Mutational analysis of a minibinder against a bacterial FMN reductase-like protein

The target is a bacterial NADPH-dependent FMN reductase-like domain-containing protein.

Target sequence: MRVLGIVCSPRKGGNTEILVNEVLKASEEMGAETSLITVAGKVINPCDACGACIKTGACRIDDDMTPVYGAISEADGIVLGSPVYFWSMSAQAKAIVDRTYVVHHGHQLRGKVGGAVVVARRAGCTNTIQSFFNFFNHHRMVIAGGVIAFGNDKGEVRKDEEGMRETKGLGRAIVTRIGKTCSIRERS

Starting binder sequence: QDFDFDDYELRERFFQRFQRALLRSFDLDFIQRNERRINRVLNIIIRHGQIPELAEVIRQFLADPGDIDFEDFLRKAERILRDNGLDDDDDDQ

Computed backbone of the complex, before any changes:
Amino acid sequence: MRVLGIVCSPRKGGNTEILVNEVLKASEEMGAETSLITVAGKVINPCDACGACIKTGACRIDDDMTPVYGAISEADGIVLGSPVYFWSMSAQAKAIVDRTYVVHHGHQLRGKVGGAVVVARRAGCTNTIQSFFNFFNHHRMVIAGGVIAFGNDKGEVRKDEEGMRETKGLGRAIVTRIGKTCSIRERS
Amino acid sequence: QDFDFDDYELRERFFQRFQRALLRSFDLDFIQRNERRINRVLNIIIRHGQIPELAEVIRQFLADPGDIDFEDFLRKAERILRDNGLDDDDDDQ
Repeated sequence: MRVLGIVCSPRKGGNTEILVNEVLKASEEMGAETSLITVAGKVINPCDACGACIKTGACRIDDDMTPVYGAISEADGIVLGSPVYFWSMSAQAKAIVDRTYVVHHGHQLRGKVGGAVVVARRAGCTNTIQSFFNFFNHHRMVIAGGVIAFGNDKGEVRKDEEGMRETKGLGRAIVTRIGKTCSIRERS
Repeated sequence: QDFDFDDYELRERFFQRFQRALLRSFDLDFIQRNERRINRVLNIIIRHGQIPELAEVIRQFLADPGDIDFEDFLRKAERILRDNGLDDDDDDQ
């Protein structure tokens, strides 16, 4: 079993990365192999709506999304982490989400397990988590759940004991749902 | 009782109506006070929507397009969670 964490924060080492690493740690304790991608400092351009991928099955934009496609393809479970900016995911998260259009045409994410973690200063987590759930559902993914947490300065999310506990629960839930995926996929 | 919340079309309908219910009761103070509660209920539904009592609450929520008291919906779901021993986020086995 392989679980991929993607940290969609513009900051390195921030609260979002802490949460995603806790998800992956809990998944490892359940016996999964894990990998981490951080997007801070990477060049991932937004989808430009060119439509070329419909015919070719590949995105024509040559940037740092290319290794992300490989990691997504190999993963059985994926956790996306984002800060909450203006009641929504970060621009970095949205670029990744939109760039998955290329893997939508052939349903390449179908049946993979998705989870999300979001970090806000005060509010906006509910709208943001639902956006990730709609994204997972649109790709016909299995949804393991989502975690909201609160923190502003780097490391403050560790003081959110409920958020940290729920993060560990998500990591376990991802692995549990991977083990059940093939019987569910045969019915859809 | 044959409720299957892993059905993608059913989940899409549920998420759309859930969002509408939030917007109808929209109040920044309500959302700020209740974000964890709202998220916990949503996760329970995703993970455990097959439990007969919860499936019935979800079916009623989906059948009534506009008049469900959203806080009452949350309280019902939370009660079902407690009655079924699902209020521990660390224990999914």

All structures and binding effects described here are predicted by computation, and none has been measured.

1. The first mutant changes the binder from F to W at position 18, L to F at 22 and D to H at 89. It ranks better than the start and becomes the template, the design on which further mutants are built. In the binder's tail, D89 lay near the target's acidic E162 and E166, so histidine plausibly relieves a repulsion. In helix 1, W18 only grazes the target's Q130, while F22 retains contact with its T126. The three contributions cannot be separated.

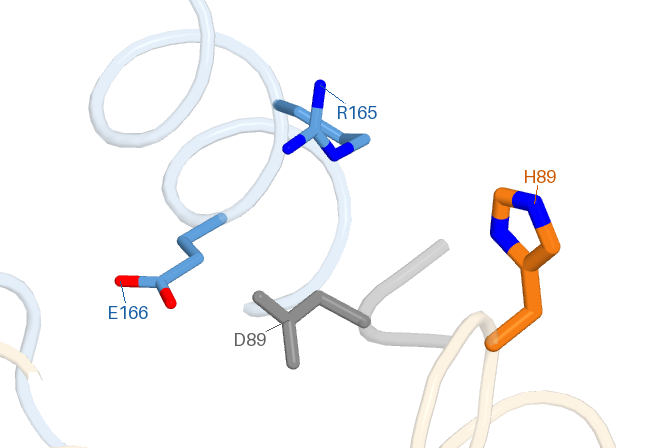
D to H at position 89 near target R165 and E166, with the old side chain gray, the new one orange and target residues blue. Throughout, dashed lines are the polar contacts of just the one model drawn; only those that persist from model to model count as bonds in the text.

2. Changing Y to E at position 8, E to Y at 12 and Q to D at 32 gives a much poorer predicted binder. E8 forms a salt bridge with the target's R140 but loses the hydrogen bonds Y8 made to that residue and to N137. Binder F26 and I31 also leave the target's W87. These losses may outweigh the new contacts, and the template is retained.

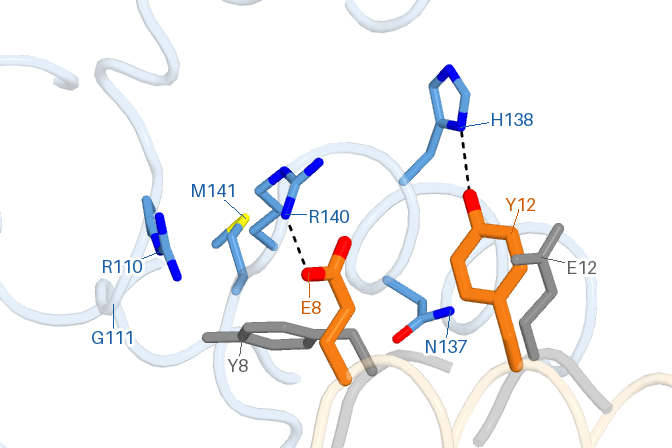
Y to E at position 8 and E to Y at 12, near target N137 and R140.

3. The combination of F to D at position 22, E to M at 35 and R to A at 40 ranks far worse, and its placement on the target is uncertain. In the template, E35 accepts hydrogen bonds from the backbone of target G124, C125 and T126, and R40 pairs with target E162. Neither methionine nor alanine can reproduce these interactions, which may explain the decline.

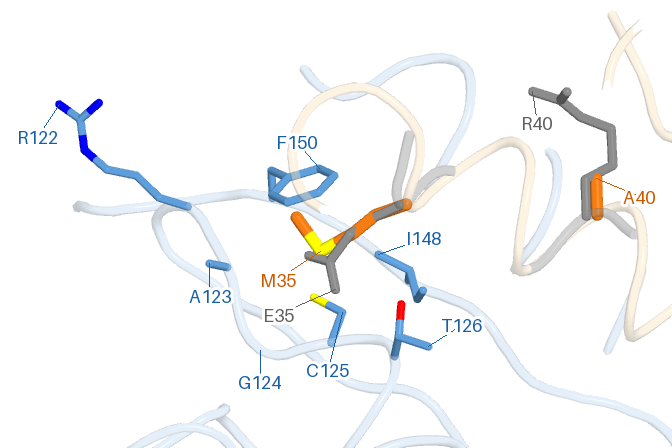
E to M at position 35 and R to A at 40, with target R122 to T126.

4. Replacing D with E at position 6, R with Q at 40 and L with I at 42 is predicted to weaken binding. E6 and I42 keep their respective target partners, R177 and F133. Q40 trades the salt bridge to target E162 for hydrogen bonds, and a neutral amide may suit this acidic patch less well.

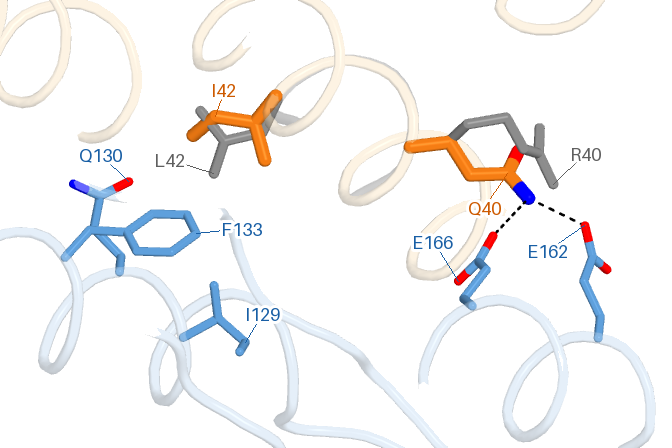
R to Q at position 40 and L to I at 42, with target F133, E162 and E166.

5. A mutant with F to A at position 22, Q to E at 32 and R to Q at 47 ranks about level with the template and is not adopted. A22 no longer reaches target T126, E32 gains a salt bridge to target R122, and Q47 preserves the hydrogen bond to the target backbone at A144. Gains and losses may cancel, or each may be small.

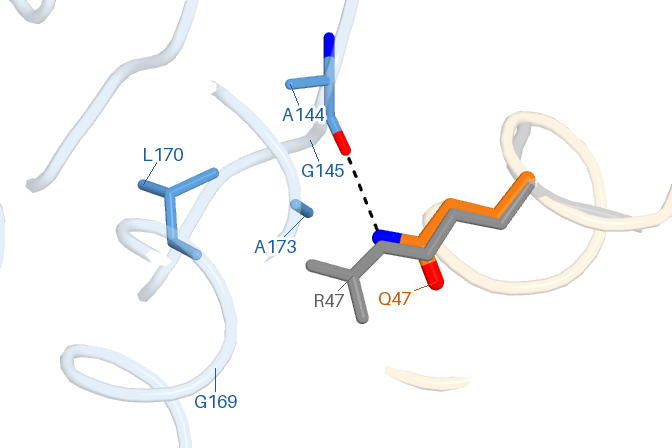
R to Q at position 47, near target A144 and A173.

6. The calculation disfavors the set of Y to F at position 8, E to V at 12 and I to M at 31. V12 and M31 make much the same contacts as their predecessors. F8 still rests against target R140 but lacks the tyrosine hydroxyl, and both hydrogen bonds of Y8 disappear. As in mutant 2, their loss is a plausible cause.

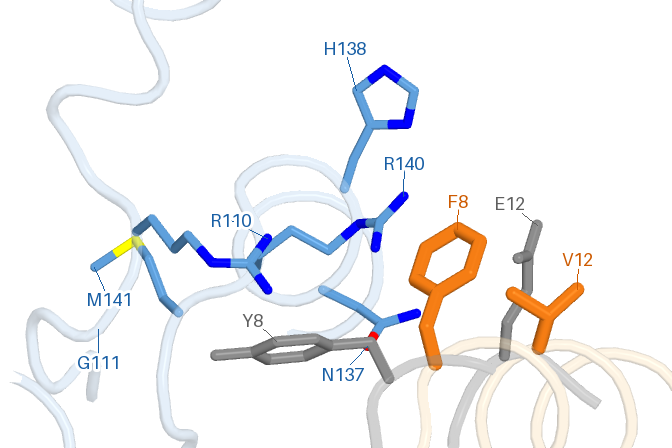
Y to F at position 8 and E to V at 12, near target N137 and R140.

7. Changing R to L at position 11, L to R at 42 and D to F at 91 is predicted to strengthen binding, and all three mutations enter the template. D91 had no stable partner, whereas F91 lies against a largely nonpolar target surface that includes V147, G169, L170 and A173. R42 maintains contact with target F133 and adds hydrogen bonds to Q130 and the T126 backbone. Together these gains seem to outweigh the hydrogen bonds lost with R11.

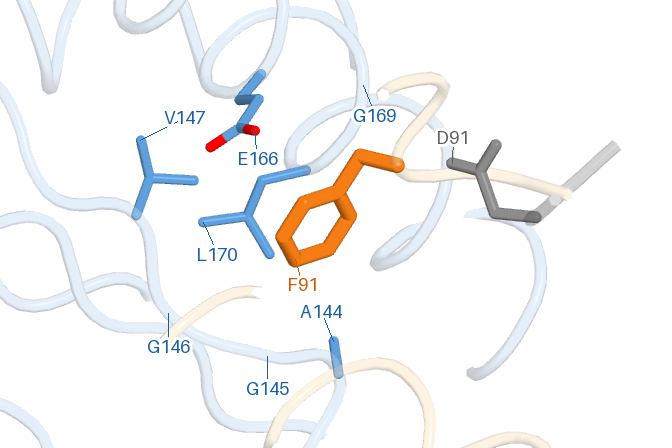
D to F at position 91, with target V147, E166, G169 and L170.

8. The pair of N to L at position 39 and D to G at 88 is strongly disfavored. Position 88 has no lasting target contact in either form. L39 touches more of the target, including I129, F133 and V147, but forfeits the hydrogen bond from N39 to the target's G146 backbone. Covering a polar backbone group without satisfying it may cost more than the added packing returns.

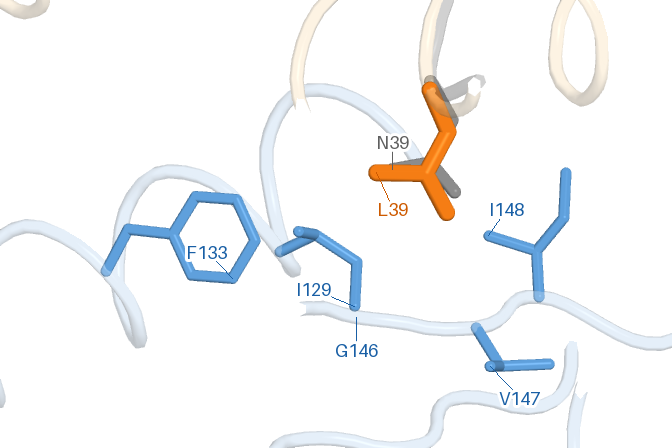
N to L at position 39, among target I129, F133 and G146 to I148.

9. With I to L at position 31, R to Y at 40 and F to M at 91, the design ranks far worse and yields no reliable model of the complex. Tyrosine cannot replace the salt bridges from R40 to target E162 and E166, and flexible methionine may fit the site of F91 less well, though both explanations are conjecture.

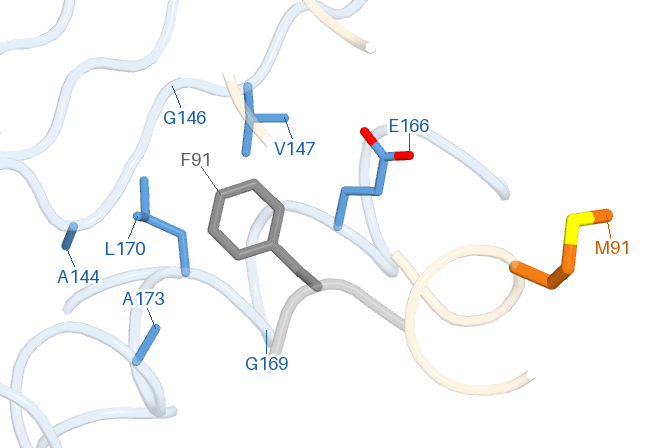
F to M at position 91, overlaid on the template's pose beside target V147, L170 and A173.

10. Mutating Q to G at position 1 and I to L at 44 gives a better predicted binder, which becomes the template. Neither position steadily touches the target before or after. Binder D90 gains a contact with target R165, but the contacts do not clearly explain the improvement.

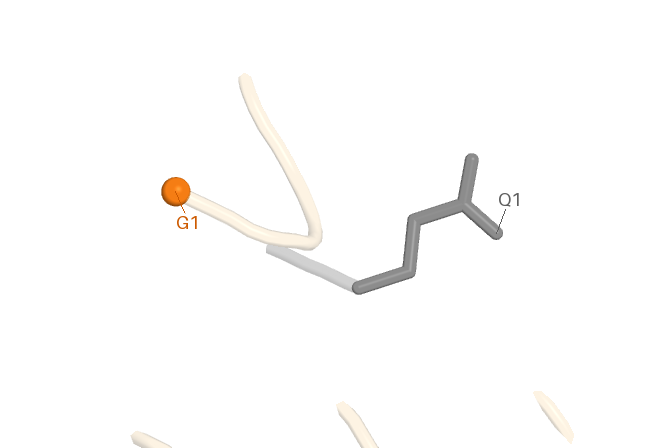
Q to G at position 1, with no target residue near enough to draw.

11. Changing F to K at position 15, E to R at 35 and R to K at 40 is predicted to weaken binding greatly, leaving the binding mode unresolved. K15 puts a charge where phenylalanine met target F133 and I143. R35 reverses the charge facing the backbone amides of target G124 to T126, which suit a hydrogen-bond acceptor. Either change could be costly, and an effect of K40 cannot be excluded.

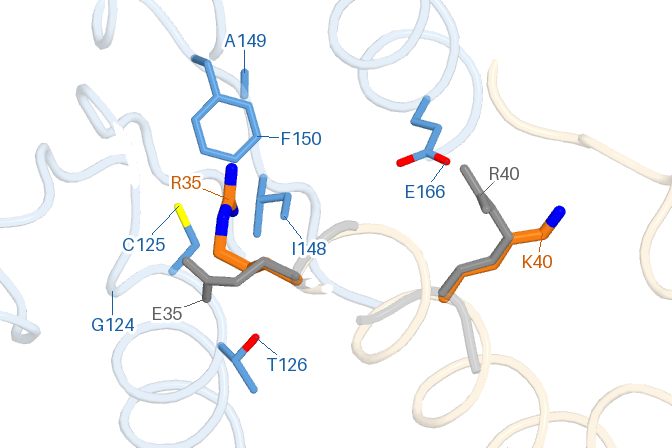
E to R at position 35 and R to K at 40, overlaid on the template's pose with target G124 to T126 and E166.

12. The mutant carrying D to G at position 27, I to V at 31 and R to L at 47 ranks far worse. V31 still meets target W87, although binder L28 loses it and binder D90 slips off target R165. Position 27 has no steady contact, and position 47 stays peripheral. Such modest shifts leave the size of the decline unexplained.

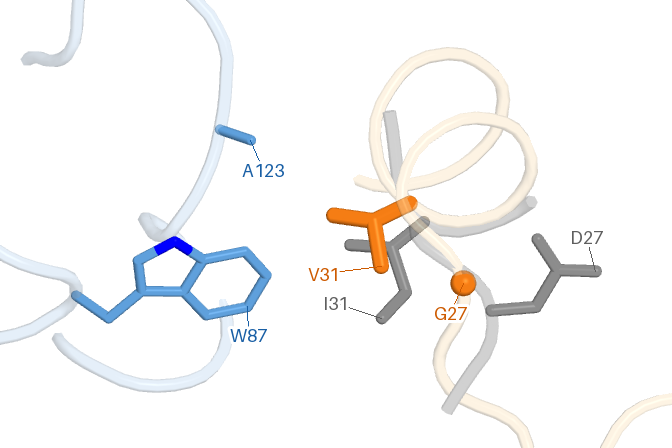
I to V at position 31 and D to G at 27, with target W87 and A123.

13. Combining F to M at position 15, R to K at 36 and N to H at 39 gives a much poorer predicted binder that cannot be placed with confidence. In the template, R36 lies across target I148 and F150, bonds to the I148 backbone and pairs with D160 and E162. Lysine keeps the charge but may not sustain this network, and histidine may disturb the bond N39 made to target G146.

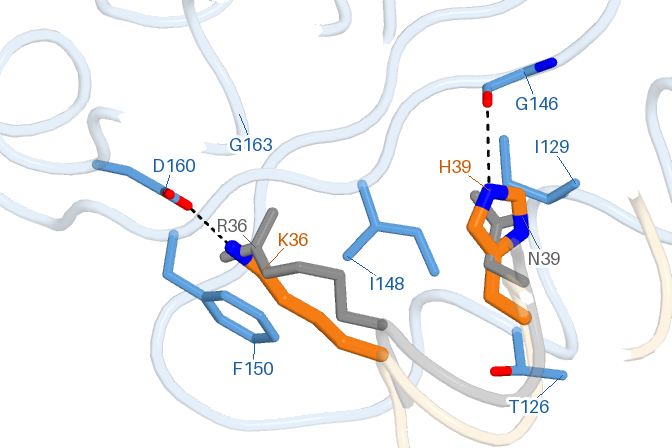
R to K at position 36 and N to H at 39, with target G146, I148, F150 and D160.

14. The mutations R to L at position 47 and H to D at 89 are together strongly disfavored. H89 formed a hydrogen bond with target E162. Aspartate gains a salt bridge to target R165 but returns a negative charge beside E162 and E166, consistent with the repulsion proposed for mutant 1. However, L47 also occurs in mutant 12 and may share responsibility.

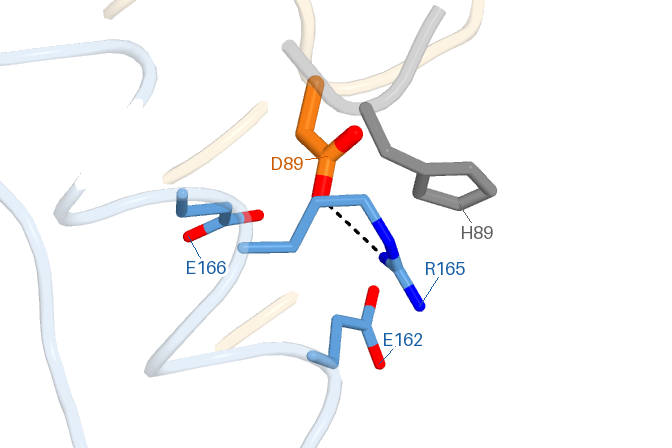
H to D at position 89, near target E162, R165 and E166.

15. Changing N to L at position 39 and K to E at 76 ranks far worse, so the template stands. Position 76 makes no stable target contact. As in mutant 8, L39 exchanges the hydrogen bond to target G146 for nonpolar contacts, and binder Q19 loses target Q130 and N134. The recurrence with a different accompanying mutation suggests that the leucine is responsible.

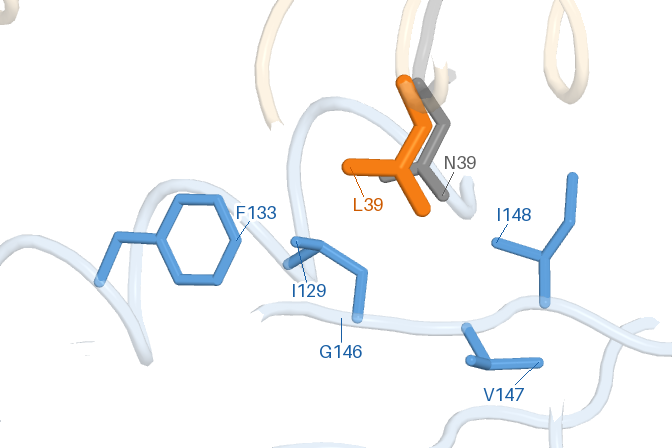
N to L at position 39, beside target F133, G146 and I148.

The best design overall is mutant 10, which accumulates the mutations of mutants 1, 7 and 10. It ranks far better than the start, and its interface is predicted with confidence.

Final binder sequence: GDFDFDDYELLERFFQRWQRAFLRSFDLDFIQRNERRINRVRNLIIRHGQIPELAEVIRQFLADPGDIDFEDFLRKAERILRDNGLDDHDFDQ

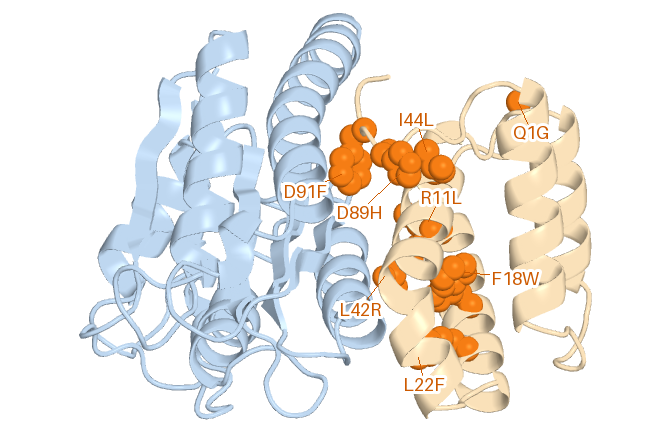
The final complex, with the target pale blue, the binder pale orange and side chains that differ from the start as orange spheres.

The predictions favor a binder whose second helix satisfies the target's exposed backbone, with a carboxylate at position 35 for G124 to T126 and amides at 39 and 43 for G146. They favor arginines at 36 and 40 for the target's acidic D160, E162 and E166, and accommodate another at 42 beside Q130. Around this polar center, hydrophobic binder residues F15 and I46 cover target F133 and I143, while F26, L28 and I31 meet W87. Tyrosine appears preferred at position 8, as does a tail with histidine at 89 and an aromatic ring at 91 against target V147, L170 and A173.

The calculations disfavor designs that put leucine at 39 or 47, remove the acid at 35 or the positive charge at 40, or restore aspartate at 89. Because every mutant combines several mutations, these preferences for individual positions remain inferences.